# Mutating a minibinder against a YchJ-like protein

The target is a YchJ-like middle NTF2-like domain-containing protein from Campylobacterota.

Target sequence: MKCYCKSGLDFSECCEPILRVQKPATTALSLMRSRYSAYCLGDVNYLQATTHDHTWSDEELKFIQDWADNSLWQHLEIIESSDDIVEFKAYYIFDHVQHLHHERSTFIKINDMYKYVDGEIYEDKVKFTNNQKCICGSGVKYKRCCLPKLKK

Starting binder sequence: DLEALLRALFRSGLGRMAYLFLRDRFREKFGRDADDDDNEEAFREYLIRNMRRIYRAMGMPAQFERFVR

Here is the predicted structure of the unmutated complex.
Amino acid sequence: MKCYCKSGLDFSECCEPILRVQKPATTALSLMRSRYSAYCLGDVNYLQATTHDHTWSDEELKFIQDWADNSLWQHLEIIESSDDIVEFKAYYIFDHVQHLHHERSTFIKINDMYKYVDGEIYEDKVKFTNNQKCICGSGVKYKRCCLPKLKK
Amino acid sequence: DLEALLRALFRSGLGRMAYLFLRDRFREKFGRDADDDDNEEAFREYLIRNMRRIYRAMGMPAQFERFVR
Repeated sequence: MKCYCKSGLDFSECCEPILRVQKPATTALSLMRSRYSAYCLGDVNYLQATTHDHTWSDEELKFIQDWADNSLWQHLEIIESSDDIVEFKAYYIFDHVQHLHHERSTFIKINDMYKYVDGEIYEDKVKFTNNQKCICGSGVKYKRCCLPKLKK
Repeated sequence: DLEALLRALFRSGLGRMAYLFLRDRFREKFGRDADDDDNEEAFREYLIRNMRRIYRAMGMPAQFERFVR
């Protein structure tokens, strides 16, 4: 199956070995992609393990789990990447509303392991309509693609 | 002012979801409707405290502080 992170690679050749801790993420970008895949899978333990200098409380873990589980992750677009910076746009649906998460994230490498540090959020002017082609890349309108996949 | 805070939070999916999550927890924990005008100040204080924690957990503490300064 194609990787959740939208790299175009198979999951087994992209994020899966990193999520299973069989290979290190060798770049900030590969860590970021693996964290996006973790959101898609609801793997909040991976998200906690790859976050620098913060241990989530049970309540924080529940919030992040709920976000991952109740969102339909449509698309990931990489704007820029470097040794310690990744800027990306993540498109997702929560509570039947399409959202854009545009972040410039900072990463750090400690003991040959990349970890997420923090990020700056950008507010983009984006208009979503049910009749637009779906951002997931299916080639059909949102109302005939991702909208029907949402549970009541 | 609570109305201005909510308006800022609802510009993003994170803010919207964090609000819904915390409103439901406030209702469960304190047995009160979070939208009730009689409880507005108590809910506002609960919201600010817990939103700050959530934004810090998500790696965005500066984002939340811009909402409340």

Every structure and outcome here is a computed prediction, and none has been measured in a laboratory.

## Ala18 to Leu and Phe21 to Met

Which verdict describes this mutant's predicted binding against the first template, the starting design?

Decline. In the template, binder Ala18 and Phe21 both rest on target Phe63, and Phe21 also meets target Glu59 and Lys62. The mutant has no reliable placement, perhaps through crowding by leucine or loss of the flat ring. The template is unchanged.

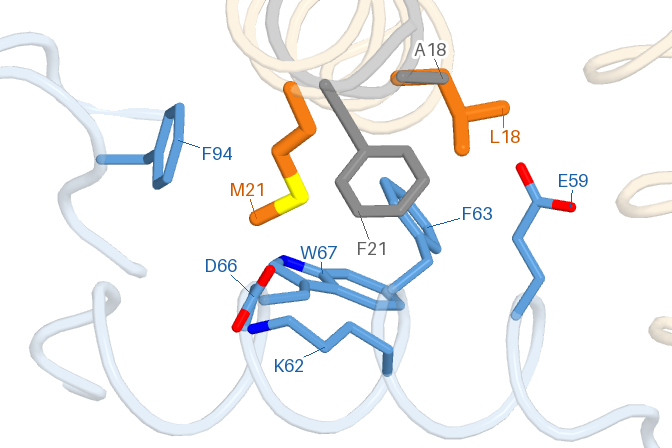
Ala18 to Leu and Phe21 to Met near target Glu59, Lys62 and Phe63, with old side chains gray, new ones orange and target residues blue. Only one of the repeated predictions is pictured each time, with dashes for its possible hydrogen bonds; the text follows the consensus of the predictions, so the two can differ.

## Arg56 to Gln and Met58 to Lys

How are these mutations predicted to change engagement with the target?

They weaken it, leaving the binder's position uncertain. Binder Arg56 lies against target His54, while Met58 nestles against target Ile64 and Trp67 and hydrogen-bonds through its backbone to target Tyr116. Lysine probably brings an unwelcome charge to that greasy patch.

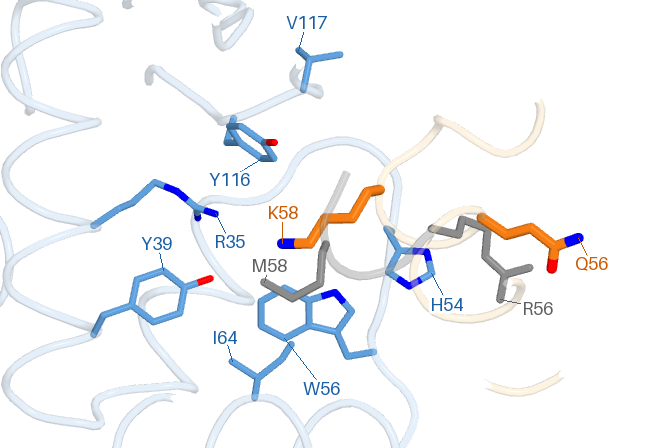
Arg56 to Gln and Met58 to Lys near target His54, Ile64 and Tyr116.

## Arg25 to Gln and Ile54 to Met

What is the expected binding outcome relative to the template?

Likely impaired, with no dependable pose. Glutamine cannot keep binder Arg25's salt bridge to target Glu59, and flexible methionine replaces the branched Ile54 against target Phe63. Either could be responsible.

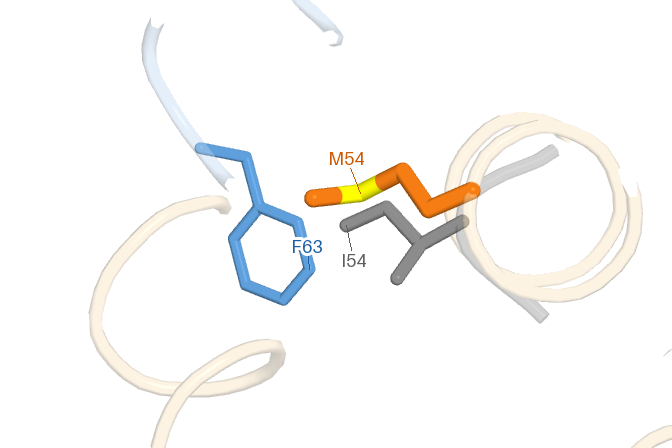
Ile54 to Met beside target Phe63.

## Arg16 to Ile and Tyr46 to Arg

True or false: this mutant is predicted to bind less well than the template?

True, and it finds no clear position. Binder Arg16 forms a salt bridge with target Asp95, which isoleucine cannot do. Binder Tyr46 only grazes target Glu59, so the lost charge pair is the more obvious suspect.

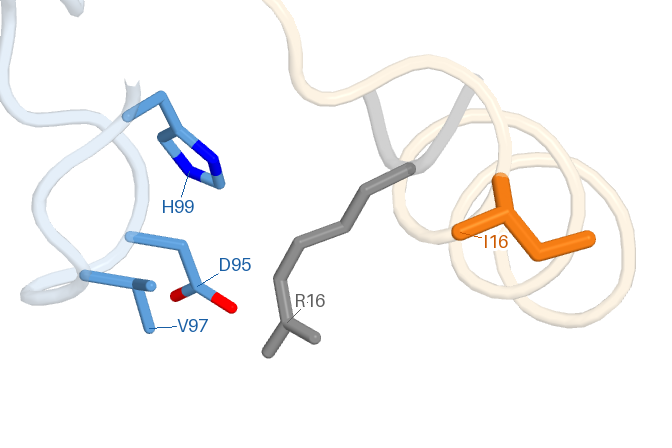
Arg16 to Ile near target Asp95, Val97 and His99.

## Gly13 to Pro and Met17 to Phe

Is this pair predicted to be beneficial, detrimental or neutral?

Highly beneficial. Binder Gly13 hardly reaches target Tyr92 and His99, whereas proline sits against both, plus target Trp67 and Phe94. Phe17 keeps methionine's contacts with target Trp67 and Phe94 and adds target Phe63 and Asp66. The two rings plausibly fill this aromatic surface better.

Elsewhere, binder Lys29 gains a salt bridge to target Glu59, and Leu20 leaves target Phe94. Binder Ala57 loses target Glu60 and trades its backbone hydrogen bond to target Trp56 for packing. This mutant becomes the template.

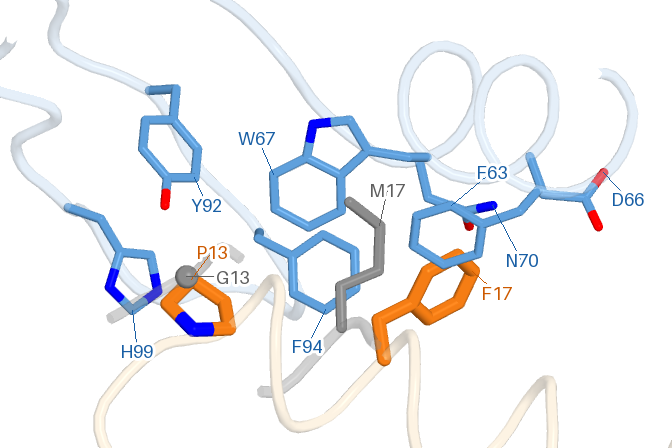
Gly13 to Pro and Met17 to Phe among target Phe63, Trp67, Tyr92, Phe94 and His99.

## Arg25 to Lys and Asn50 to Tyr

With these mutations, would predicted binding get stronger?

No, it would weaken sharply, with no settled pose. Binder Arg25 pairs with target Glu59, which Asn50 just brushes. Lysine preserves the charge, so tyrosine's bulk may be the problem, though the pair cannot be separated.

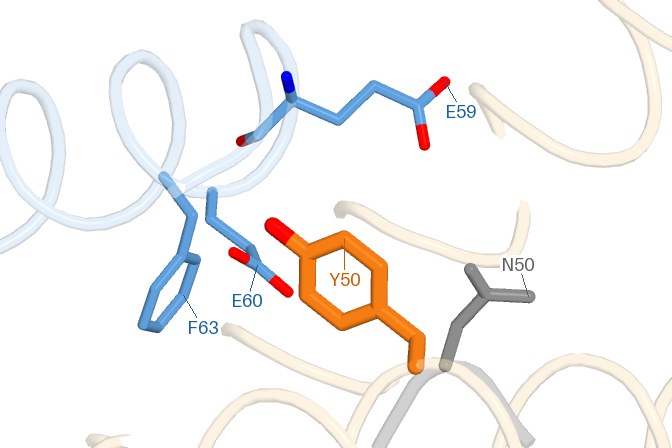
Asn50 to Tyr near target Glu59, Glu60 and Phe63.

## Leu14 to Glu and Phe21 to Glu

What is the predicted consequence for binding?

Decline, and a steep one, with no convincing placement. Binder Leu14 covers target Phe63 and Trp67, and Phe21 covers target Lys62 and Phe63. Burying carboxylates against those rings would probably cost them their water with little in return.

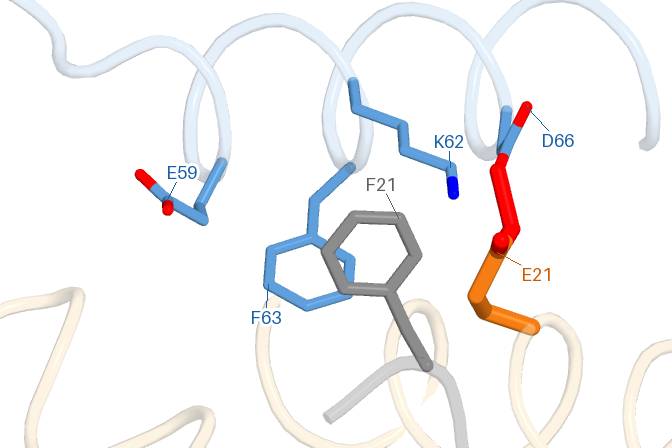
Phe21 to Glu near target Glu59, Lys62, Phe63 and Asp66.

## Phe21 to Trp and Arg25 to Glu

What do these mutations do to modelled engagement?

They strengthen it. Binder Trp21 keeps the contacts with target Lys62 and Phe63 and adds a hydrogen bond to target Asp66, something phenylalanine's ring cannot offer. Binder Gln63 also picks up target Ile121. Glu25 swaps a salt bridge with target Glu59 for a like charge beside it, so tryptophan seems the likelier source of the gain. Both mutations enter the template.

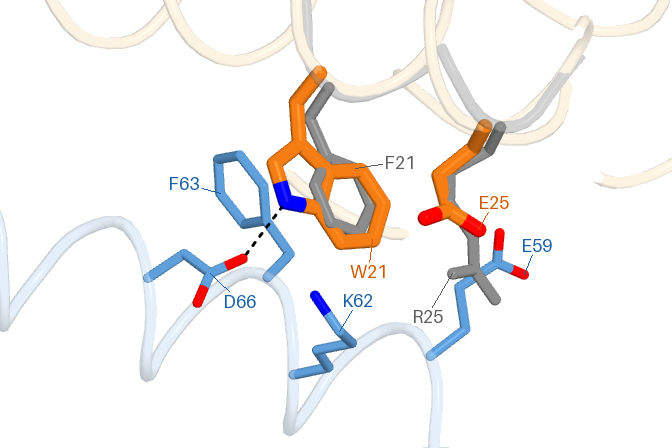
Phe21 to Trp and Arg25 to Glu beside target Glu59, Lys62, Phe63 and Asp66.

## Arg11 to Lys and Glu25 to Tyr

How is binding expected to compare with the template's?

Likely much impaired. Binder Tyr25 lies against target Glu59 without glutamate's repulsion, but Lys11 fails to hold arginine's salt bridge to target Glu123. The binder shifts, and its Arg66 loses a bridge to target Glu120. Those broken pairs may outweigh any relief at position 25.

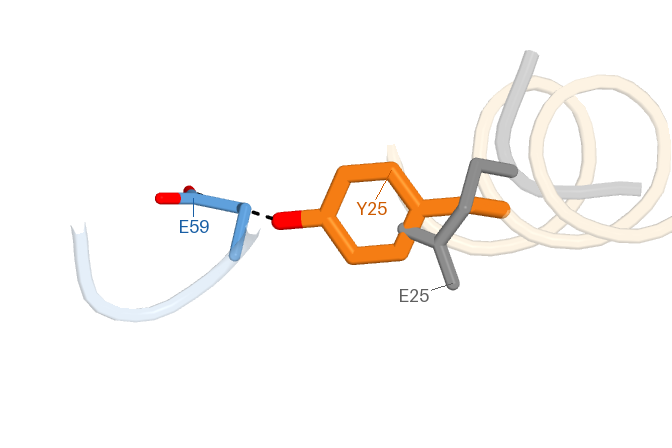
Glu25 to Tyr beside target Glu59.

## Lys29 to Ile and Gln63 to Asn

True or false: predicted binding falls below the template's?

True, by a wide margin, and the pose is uncertain. Isoleucine cannot replace binder Lys29's salt bridge to target Glu59, and asparagine may be too short to reach target Ile121 as binder Gln63 does.

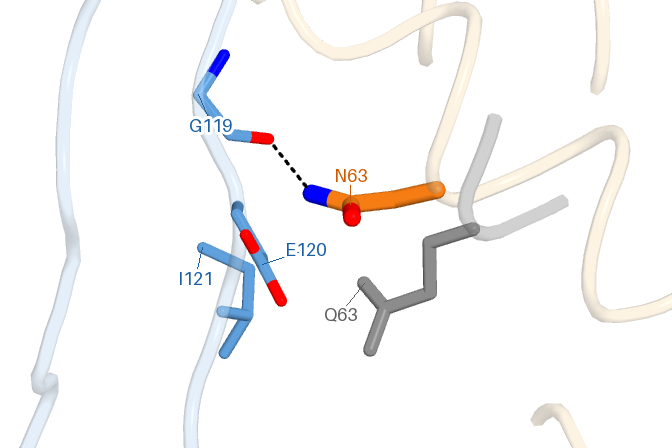
Gln63 to Asn near target Gly119, Glu120 and Ile121.

## Arg32 to Leu and Val68 to Leu

Do the predictions make this pair beneficial, detrimental or neutral?

Strongly detrimental, with no reliable pose. Neither binder Arg32, in a loop, nor Val68, in the last helix, consistently touches the target, so the contacts do not explain this result.

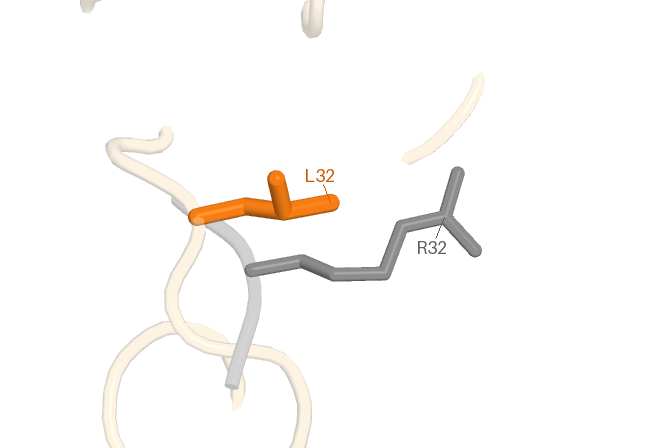
Arg32 to Leu, with no target residue close enough to be drawn.

## Ala18 to Phe and Glu40 to Ser

If the binder carried these mutations, would its modelled binding strengthen?

No, it would weaken greatly, without a clear placement. Binder Glu40 has no lasting target contact, but Ala18 already touches target Phe63 and may lack room for a ring.

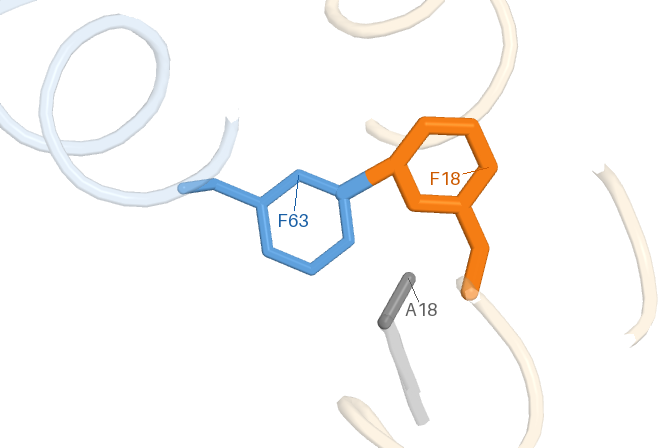
Ala18 to Phe beside target Phe63.

## Met58 to Thr and Arg66 to Ala

Which verdict sums up the predicted effect on binding?

Decline, a large one that leaves the pose unresolved. Short, polar threonine probably covers target Ile64 less well than binder Met58, and alanine removes binder Arg66's salt bridge to target Glu120.

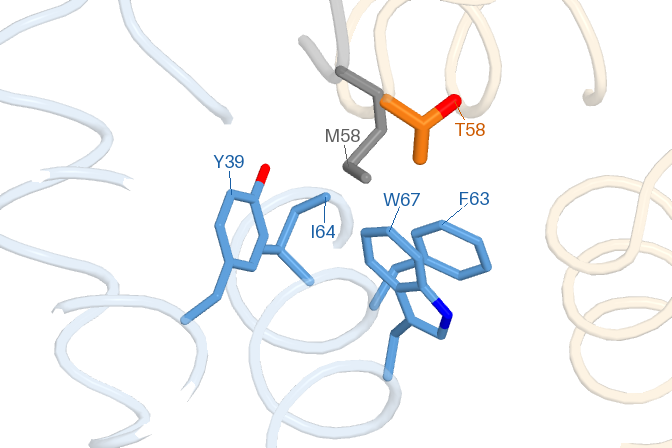
Met58 to Thr near target Tyr39, Phe63, Ile64 and Trp67.

## Asn50 to Thr and Met60 to Asp

How is engagement expected to respond to these mutations?

It weakens severely, and no trustworthy pose emerges. Binder Asn50 only skims target Glu59, while Met60 leans on target Ile121. A charged aspartate seems a poor partner for that hydrocarbon side chain.

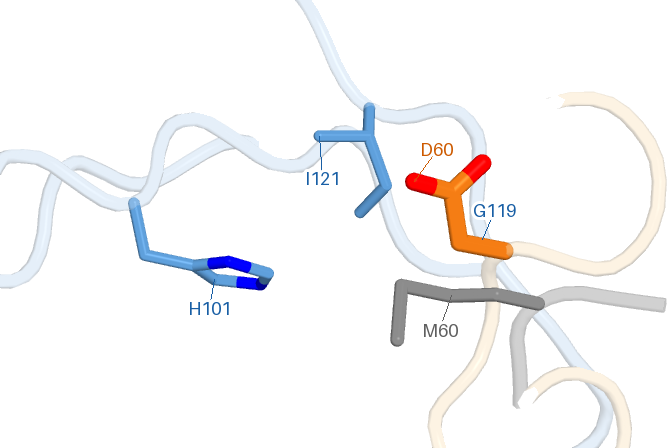
Met60 to Asp near target His101, Gly119 and Ile121.

## Ala18 to Thr and Ala57 to Val

What binding outcome is expected against the template?

Likely impaired. Binder Thr18 still touches target Phe63, and Val57 adds target Glu60 and Ile64 to alanine's contact with target Trp56. The added contacts do not explain a decline, although both new residues are beta-branched and suit helices less well than alanine.

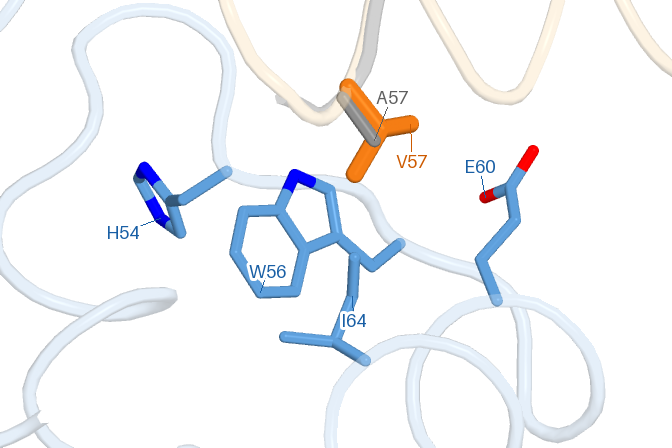
Ala57 to Val among target His54, Trp56, Glu60 and Ile64.

## Leu14 to Phe and Tyr46 to Lys

True or false: this mutant's predicted binding no longer matches up to the template's?

True, it falls far short. Binder Phe14 meets target Phe63 and Trp67 just as leucine does, and position 46 makes no stable contact either way. Binder Ala57 gains target His54 and Met58 gains target Tyr39, but the bridge from binder Arg66 to target Glu120 breaks. The larger ring may alter how the binder sits.

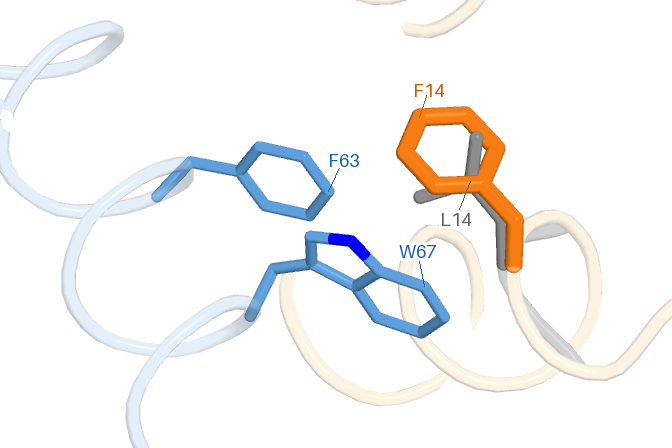
Leu14 to Phe against target Phe63 and Trp67.

## Arg11 to His and Met60 to Leu

Should these mutations be expected to be beneficial, detrimental or neutral?

Detrimental. Binder Leu60 retains methionine's contact with target Ile121, but His11 scarcely reaches target Glu123. Shorter and mostly uncharged, histidine gives up arginine's salt bridge, the likelier cause.

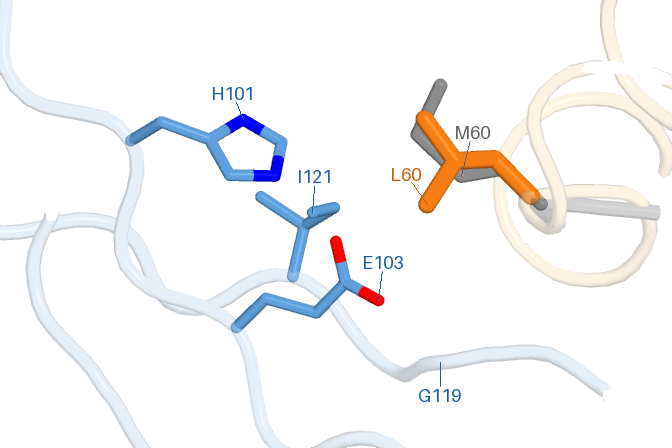
Met60 to Leu near target His101, Gly119 and Ile121.

## Arg16 to Met and Phe17 to Glu

Would these mutations make predicted binding stronger?

No, it would become far weaker, with no definite pose. Methionine removes binder Arg16's bridge to target Asp95. Glutamate replaces the binder ring lying against target Phe63, Asp66, Trp67 and Phe94, probably sacrificing packing while bringing like charges together.

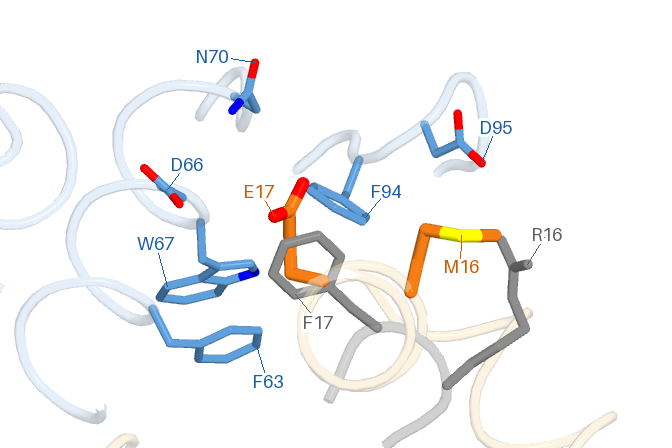
Arg16 to Met and Phe17 to Glu near target Phe63, Asp66, Trp67, Phe94 and Asp95.

## Asn50 to Ser and Pro61 to Glu

What happens to predicted binding?

Improvement. Binder Ser50 hydrogen-bonds to target Glu59, which asparagine only brushed, suggesting that a small hydroxyl group fits here. Glu61 gives up proline's faint contact with target Asp118, and binder Met58 regains its backbone hydrogen bond to target Tyr116. Neither mutation can claim the gain alone, and both join the template.

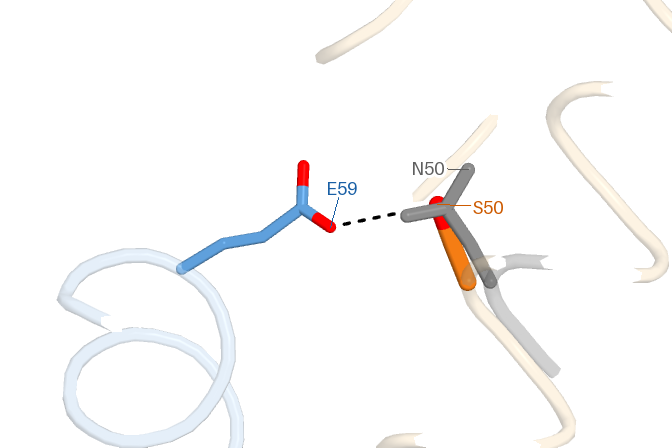
Asn50 to Ser beside target Glu59.

## The resulting design

This last template is the best overall, with a confidently modelled interface and far better predicted binding than the start. It carries Gly13 to Pro, Met17 to Phe, Phe21 to Trp, Arg25 to Glu, Asn50 to Ser and Pro61 to Glu.

Final binder sequence: DLEALLRALFRSPLGRFAYLWLRDEFREKFGRDADDDDNEEAFREYLIRSMRRIYRAMGMEAQFERFVR

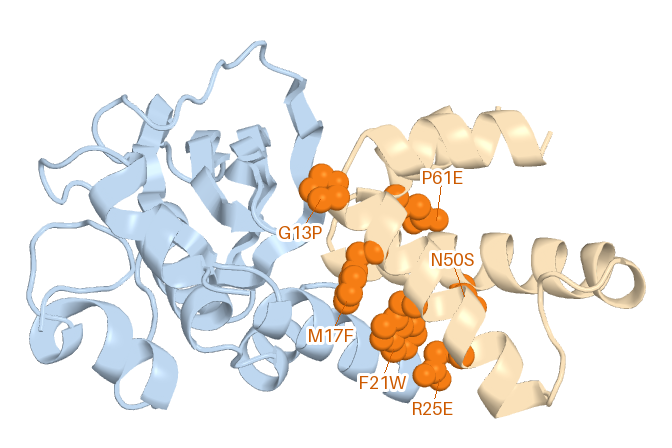
The whole final complex, with the target pale blue, the binder pale orange and side chains that differ from the start as orange spheres.

## What this target wants from a binder

The predictions favor close, nonpolar coverage of target Phe63, Trp67, Tyr92 and Phe94. The binder supplies it with proline at 13, leucine at 14, phenylalanine at 17, a small alanine at 18 and isoleucine at 54, while tryptophan at 21 adds a hydrogen bond to target Asp66. Alanine at 57 rests on target Trp56, and methionines at 58 and 60 cover target Ile64 and Ile121. The backbone at 58 and 59 hydrogen-bonds to target Tyr116 and Gly119.

Around this core, they favor polar partners for the target's acids. Binder Arg16 pairs with target Asp95, Arg53 with target Glu60 and Arg56 with target Asp53, while Lys29, Tyr46 and Ser50 converge on target Glu59. Arginine also looks preferable at binder position 11. Binder Glu25 is tolerated near target Glu59, perhaps because it pairs with target Lys62 in the final model.

They disfavor charges at binder positions 14, 17, 21, 58 and 60, extra bulk at 14 and 18, and most losses of a salt bridge. Because every mutant carries two mutations, each of these single-position preferences is an inference.